# Side-chain swaps in a minibinder against a halobacterial DUF317 protein

The target, a DUF317 domain-containing protein from Halobacteria: MERHPAVQHASGEPPGQFLRVVALLDPAILGSEADEGTLTIRWYAGETVDADPEFAFHYSESSGFDCGWHHEPNPHVDAWAHYQERPAANDEYVYEAISFSSLQPVPLLWEILDRLEIRLSDH

The starting 80-residue minibinder: RRARVPETLELPPVDLPPPRTREERRRYRARTLRNFVRLEYVGPDEEEEGFAPALRRGLRFMRQIAEAIREEYEALVARL

The two are predicted to dock like this:
Amino acid sequence: MERHPAVQHASGEPPGQFLRVVALLDPAILGSEADEGTLTIRWYAGETVDADPEFAFHYSESSGFDCGWHHEPNPHVDAWAHYQERPAANDEYVYEAISFSSLQPVPLLWEILDRLEIRLSDH
Amino acid sequence: RRARVPETLELPPVDLPPPRTREERRRYRARTLRNFVRLEYVGPDEEEEGFAPALRRGLRFMRQIAEAIREEYEALVARL
């Protein structure tokens, strides 16, 4: 629960407030057998224009598979940039330090969607 | 100025075959974004006291994301 993306979404924002984009995905196009997939994007720009953003691109399926690409503090990884996944609803998250090519929202969006397609299709 | 991002961006259904190559997957990635993209915000209106500069910057970035998705989807549809 403490490592759930929704909990992490609240970490950089004022209490009781949030900003996110929610997109419905067609998992069949991504090679998944799940009926529904949801991509949720959280972005906290930081207090100044020079601050590093905190963000999460979280994907969840009706199957219970759950994964995300994050840029935020995590006690399990000695890096802000990390990937995490939970293969089934009752599993623990597995974490991996990663790097992003850009922290700008649009290039980042397409990089992460490419990674998601690879994860769902070729893993 | 009040933020005027629609709560839901409707994406027309597209009946395309599954992509076969990596290039087609790249060109079709917006196809997987079916039905809608929704911007959600809970907090003060942009004109209200308490609306933080970080939230304004965040709204700008999230609008860029939603617009990029819409533009890619429209480019995909235009190739039909």
């Amino acid at each position: 629960m403490e490592r759930h993306p929704a909990v992490q979404h609240a970490s950089g924002e004022p209490p009781g407030q949030f900003l996110r984009v929610v997109a419905l995905l067609d998992p069949a196009i991504l090679g998944s057998e799940a009926d529904e997939g949801t991509l949720t994007i959280r972005w906290y720009a930081g207090e100044t224009v020079d601050a590093d953003p905190e963000f999460a691109f979280h994907y969840s399926e009706s199957s219970g598979f759950d994964c995300g690409w994050h840029h935020e503090p995590n006690p399990h990884v000695d890096a802000w940039a990390h990937y995490q996944e939970r293969p089934a609803a009752n599993d623990e998250y597995v974490y991996e330090a990663i790097s992003f090519s850009s922290l700008q929202p649009v290039p980042l969006l397409w990089e992460i969607l490419d990674r998601l397609e690879i994860r769902l299709s070729d893993h | 100025r009040r933020a005027r991002v629609p709560e839901t961006l409707e994406l027309p259904p597209v009946d395309l075959p599954p992509p076969r190559t990596r290039e087609e997957r790249r060109r079709y990635r917006a196809r997987t974004l079916r039905n809608f993209v929704r911007l959600e915000y809970v907090g003060p209106d942009e004109e209200e006291e308490g609306f933080a500069p970080a939230l304004r910057r965040g709204l700008r970035f999230m609008r860029q994301i939603a617009e990029a998705i819409r533009e890619e989807y429209e480019a995909l549809v235009a190739r039909l």

The site had three parts. The binder's second strand paired with the target strand running from F18 to L25. Its first helix lay against target L25, I29, L30, W110 and E117, and its second helix covered a largely hydrophobic surface including target L19, V21, W43, P105, V106 and L109.

All structures and binding effects here were computed, not measured, and may be mistaken. Each step changed the baseline, meaning the best binder so far, and was compared with it.

1. A68L enlarged a second-helix alanine that rested on target V106. The variant was predicted to bind more weakly and was dropped. It gave no reliable pose, so crowding by the leucine could only be inferred.

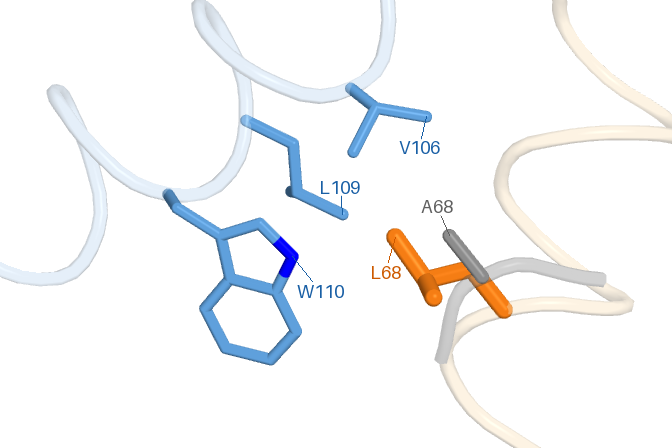
A68L near target V106, L109 and W110, with the old side chain gray, the new one orange and target residues blue. Throughout, dashed lines are the polar contacts of just the one model drawn; only those that persist from model to model count as bonds in the text.

2. E40L replaced a strand glutamate salt-bridged to target R20, while E72D shortened a second-helix side chain lying against target W110. Predicted affinity was much lower, and the complex could not be modelled with confidence. Losing the charge pair was a plausible cause, though the shorter reach at 72 may also have mattered.

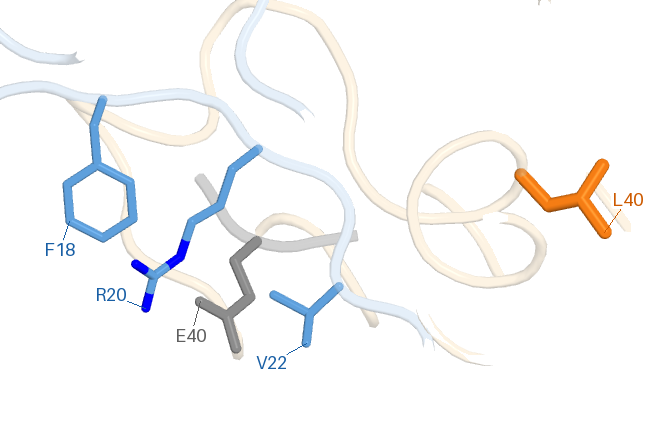
E40L, laid onto the baseline pose, with target F18, R20 and V22.

3. A68V put a branched side chain on the alanine facing target V106. The calculation disfavored it, and no dependable pose emerged. Together with the leucine result, this suggested little spare room, although valine's low helix propensity could have contributed.

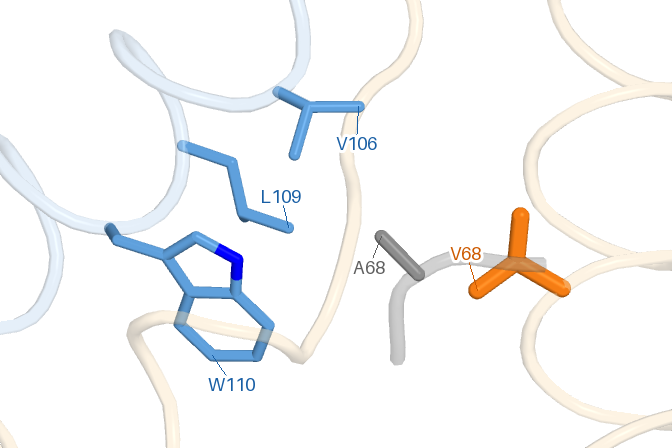
A68V, overlaid on the baseline pose, beside target V106, L109 and W110.

4. Q64Y and A68Y placed tyrosines on successive turns of the second helix, where the old residues touched target P105 and V106, respectively. The modelled interaction got far weaker, leaving the binder's placement uncertain. Crowding at 68 would again fit, but the swaps could not be separated.

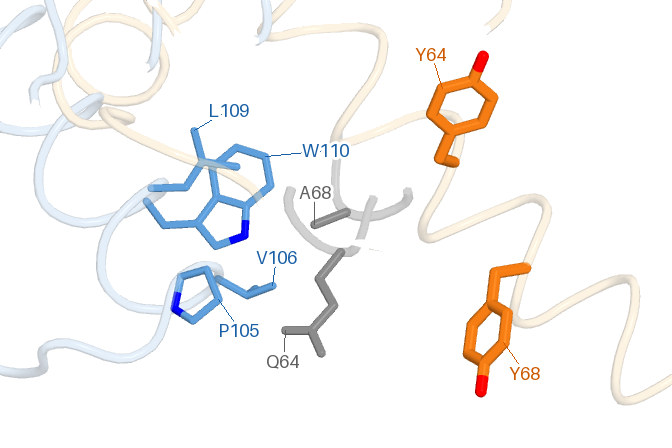
Q64Y and A68Y, laid onto the baseline pose, with target P105, V106, L109 and W110.

5. F36Y added a hydroxyl to a loop residue against target L24, and F61L replaced a second-helix ring against target W43 and P105. The pair was predicted to impair binding severely. With no trustworthy pose, there were no contacts to explain why.

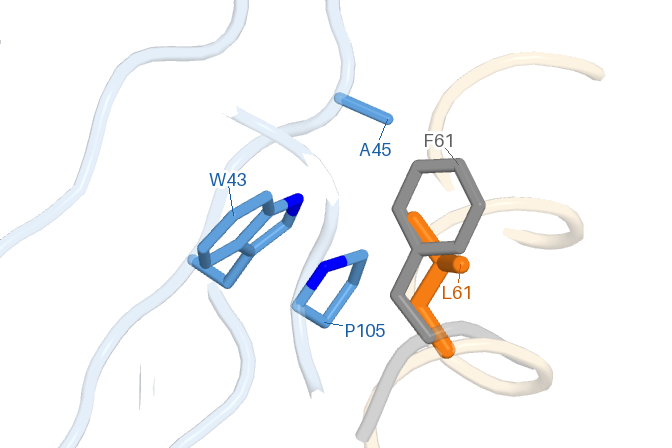
F61L beside target W43, A45 and P105.

6. T32A and L33F changed the end of the first helix. The threonine had hydrogen-bonded to target D26 and touched target I29 and L30, while the leucine met target L25. This design was predicted to bind far more tightly and became the baseline. Binder A32 gave up the side-chain hydrogen bond but kept the backbone one and the packing, and binder F33 reached target A23, L25, W110 and L113. The ring probably filled a hydrophobic pocket more completely, though neither swap was tested alone.

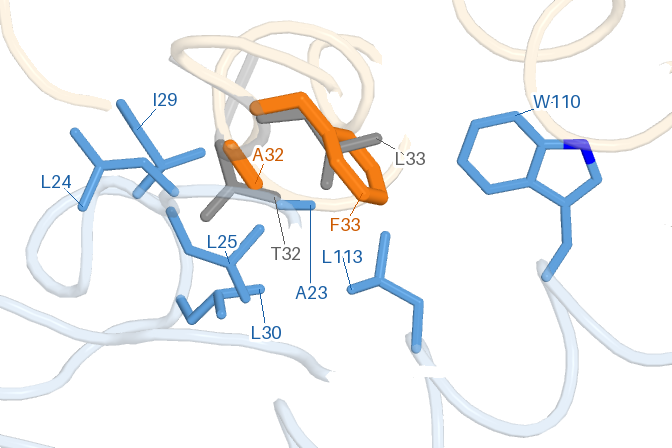
T32A and L33F among target A23, L25, I29, L30, W110 and L113.

7. N35Y changed a loop residue that grazed target L24, and Q64V one that grazed target P105 and V106. Predicted affinity was lower. Binder Y35 now packed against target L24, binder V64 against target P105, and binder R22 against target I118. These added contacts did not explain the decline; valine may have destabilized the helix.

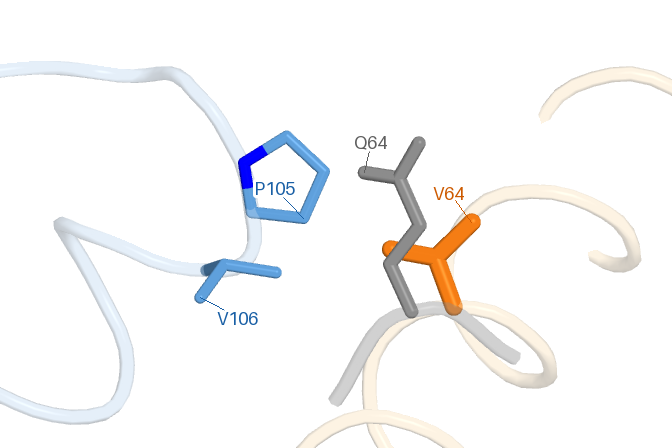
Q64V next to target P105 and V106.

8. P53M and R57Y altered the start of the second helix, where the proline had no persistent target contact and the arginine brushed target V49. The calculation strongly disfavored the pair. Neither new residue engaged the target steadily. A change in local structure or the lost positive charge might have been responsible, but the contacts said little.

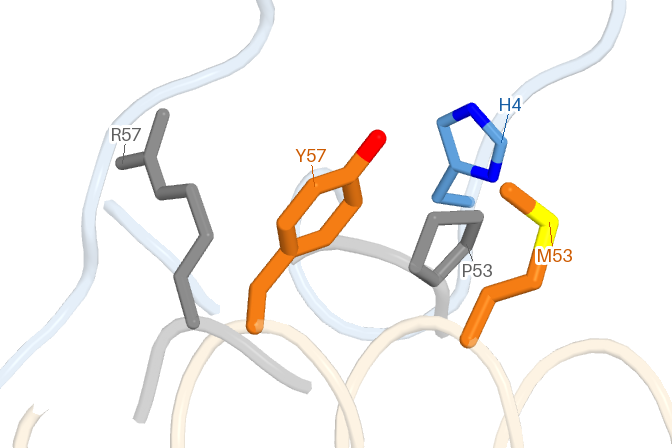
P53M and R57Y near target H4, with the old binder laid onto the new pose.

9. A32G removed the methyl group from a residue that touched target I29 and L30 and was backbone-bonded to target D26; F51I changed a loop residue with no lasting target contact. The variant was predicted to bind much more weakly and had no reliable pose. Glycine could have cost both packing and helix stability, while F51I may have disturbed the binder's own fold.

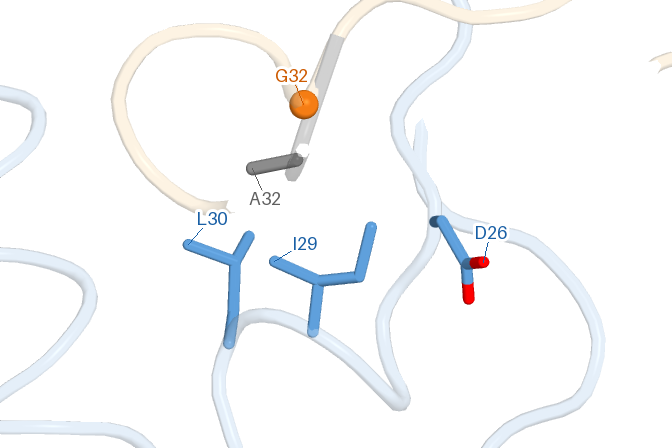
A32G with target D26, I29 and L30.

10. R26F replaced a first-helix arginine without a steady partner, and I65V trimmed a second-helix residue nestled against target I41, F57, P105 and L109. The modelled interaction got weaker. Binder F26 stayed unengaged, and binder V65 reached only target P105 and L109, suggesting that valine was too short for this hydrophobic patch.

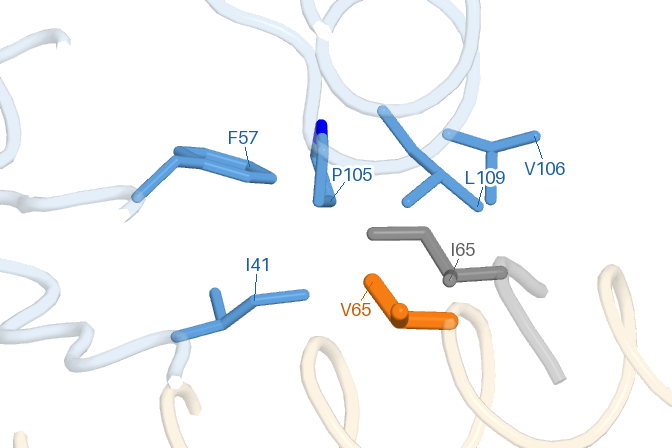
I65V among target I41, F57, P105, V106 and L109.

11. F36Q made a loop residue polar where it now only skimmed target V22 and A23. Predicted affinity was essentially unchanged, and the baseline kept its phenylalanine. The glutamine lightly touched target V22, A23 and L24, so the ring appeared dispensable in this background.

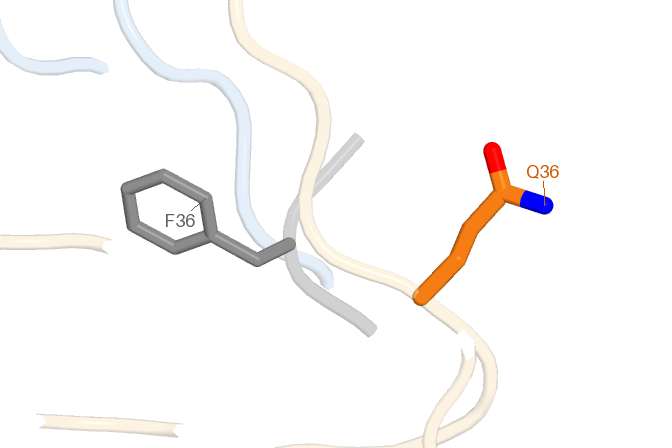
F36Q, with the old binder superposed on the new pose.

12. E40R reversed the charge paired with target R20, and L55P put proline at a second-helix position that brushed target Q17 and L19. Together they were predicted to impair binding greatly. The pose shifted, the salt bridge disappeared, and binder V42 lost its packing against target F18. The arginine merely grazed target F18, and the proline target E13. Charge repulsion and helix distortion were both plausible causes.

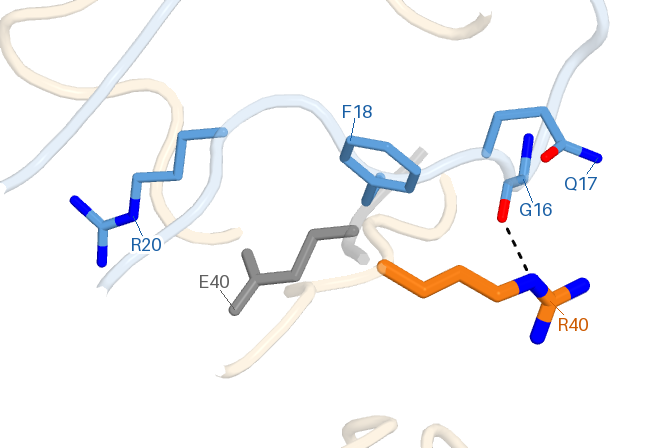
E40R beside target G16, Q17, F18 and R20.

13. R31K changed a first-helix residue lying on target I29, and E72Y the glutamate against target W110. The modelled interaction became much weaker. Binder Y72 touched target W110 and L113 and hydrogen-bonded to target E117, but the pose moved. Binder K31 had no steady contact, and binder A32 lost its backbone bond to target D26. The tyrosine's gains may have come at the expense of the first helix.

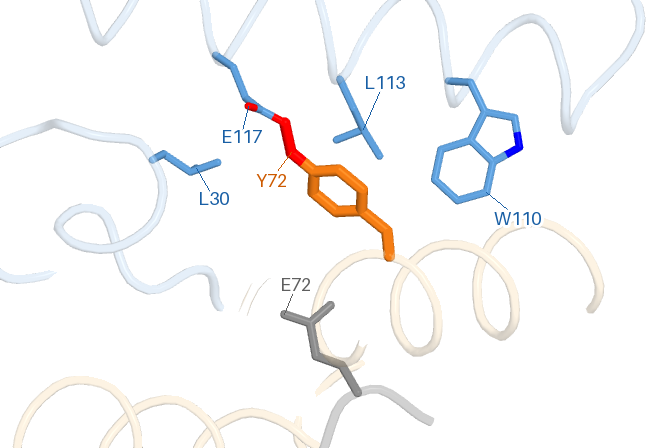
E72Y with target L30, W110, L113 and E117, the old binder laid onto the new pose.

14. R25G removed a first-helix arginine salt-bridged to target E117, and A68Q lengthened the alanine on target V106. Predicted affinity was far lower, with no convincing pose. The missing charge, a more flexible helix and bulk at 68 could each have contributed.

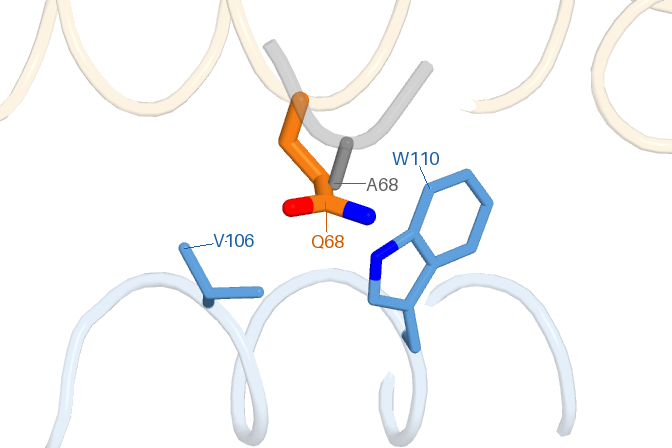
A68Q near target V106 and W110.

15. R31Y exchanged the arginine on target I29 for an aromatic residue. The swap was predicted to improve binding and was carried forward. The tyrosine kept the same partner, while binder R29 and F33 gained contacts with target L113 and L39, respectively. The backbone bond to target L24 passed from binder R34 to F36. A flat ring probably suited the isoleucine better and helped seat the helix.

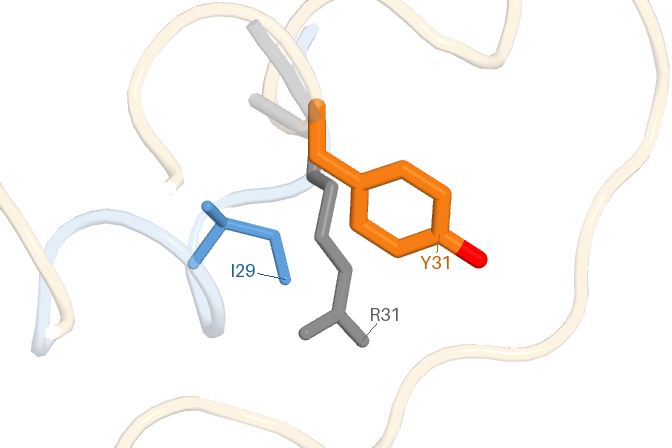
R31Y against target I29.

16. L39S changed a strand leucine touching target V21, and M62I a second-helix methionine spanning target L19, V21, I41, R42 and W43. The calculation disfavored this combination. The serine made only glancing contact, and the isoleucine retained just target L19 and V21. Thinner hydrophobic cover over the target's sheet was the likely cost.

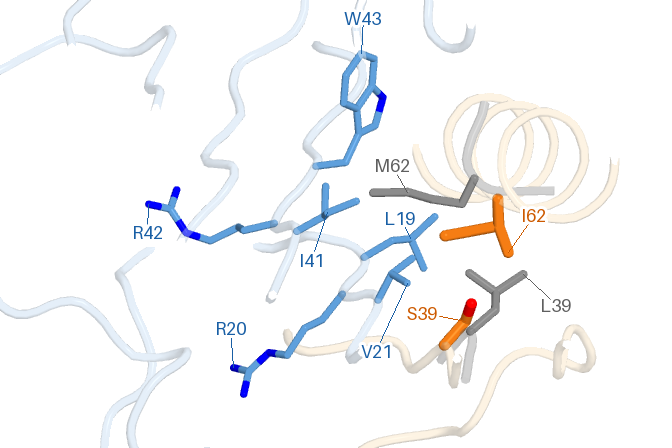
L39S and M62I over target L19, R20, V21, I41, R42 and W43.

17. R29A truncated a first-helix arginine lying along target W110 and L113, and F61L replaced the ring against target W43, P105 and L108. The design was predicted to bind far more weakly. The alanine no longer reached target W110, nor the leucine target L108, and binder R22 lost its salt bridge to target E117. Reduced packing on either helix could have accounted for it.

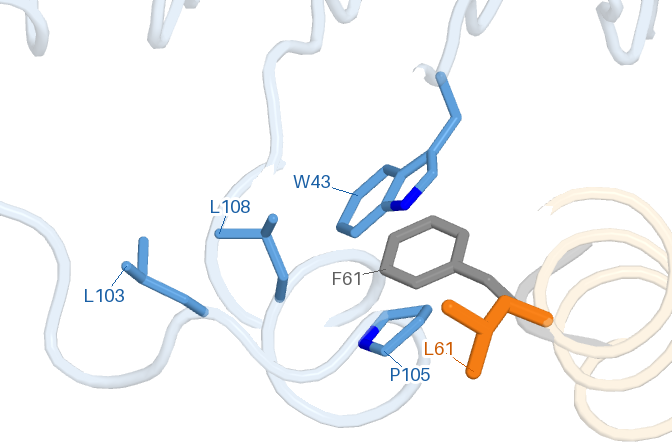
F61L with target W43, L103, P105 and L108.

18. R22Y replaced a first-helix arginine paired with target E117, and N35R the loop asparagine against target L24. Predicted affinity fell sharply. Binder R35 kept that contact and added a salt bridge to target D26, whereas binder Y22 only brushed target D114. The new charge pair apparently did not offset the lost one and the reduced packing of binder L39 and F61.

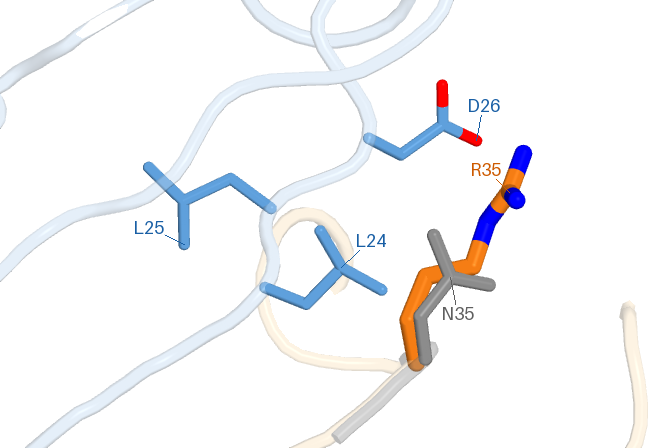
N35R beside target L24, L25 and D26.

19. P6L changed a first-strand proline with no steady target contact, and F61E put an acid in place of the ring against target W43, P105 and L108. The modelled interaction got stronger, and both swaps were kept. Binder E61 hydrogen-bonded to target W43 while still packing against it and target P105, and binder L6 just reached target L19. Binder A54 and L55 also gained packing against target Y44 and F18, respectively. The hydrogen bond, which neither phenylalanine nor leucine could offer, was a plausible contributor, but F61E was never separated from P6L.

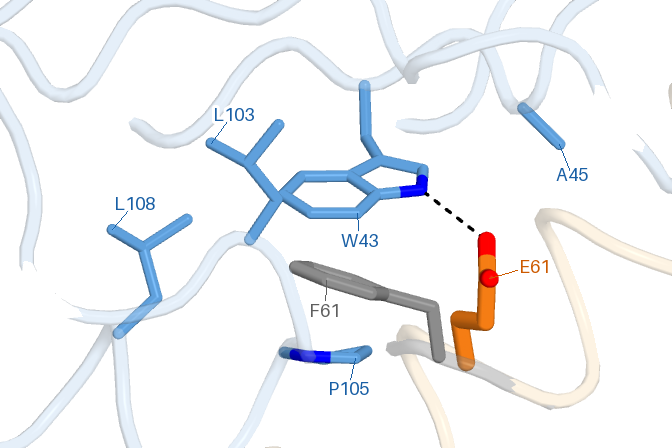
F61E with target W43, A45, L103, P105 and L108.

The best design came from step 19 and carried P6L, R31Y, T32A, L33F and F61E. It was predicted to bind far more tightly than the start, with a confidently modelled interface.

Its sequence: RRARVLETLELPPVDLPPPRTREERRRYRAYAFRNFVRLEYVGPDEEEEGFAPALRRGLREMRQIAEAIREEYEALVARL

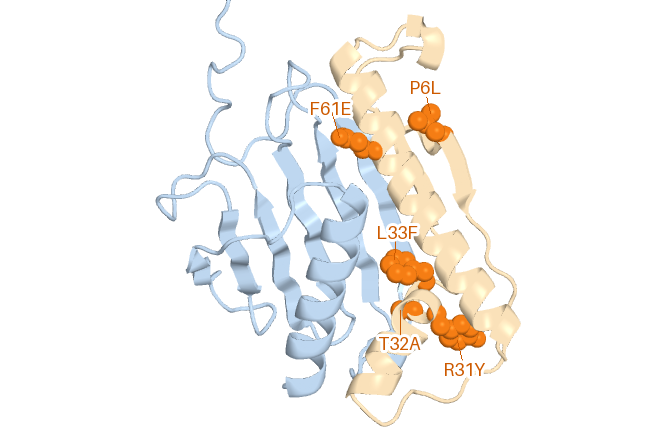
The final complex, with the target pale blue, the binder pale orange and side chains that differ from the start as orange spheres.

The predictions favored a binder that paired with the target's strand and packed a helix on either side. On the first helix, the largest gain came with alanine at 32 and phenylalanine at 33 together, the ring reaching between target L25, W110 and L113. Tyrosine at 31, over target I29, helped on its own. The best design also kept binder R22 and R25 near target E117, binder R29 along target W110, and binder E40 opposite target R20.

On the second helix, the favored design had methionine at 62 and isoleucine at 65 for hydrophobic reach, glutamate at 61 to hydrogen-bond with target W43, and alanine at 68 against target V106. Loop position 36 tolerated glutamine.

The clearest thing to avoid was a larger side chain at 68. On the less direct evidence of paired swaps, the calculation also disfavored breaking the salt bridges, trimming the hydrophobic side chains over the target's sheet, and introducing glycine or proline into the helices. Extra contacts at one position were no guarantee of higher predicted affinity, especially when others were lost elsewhere.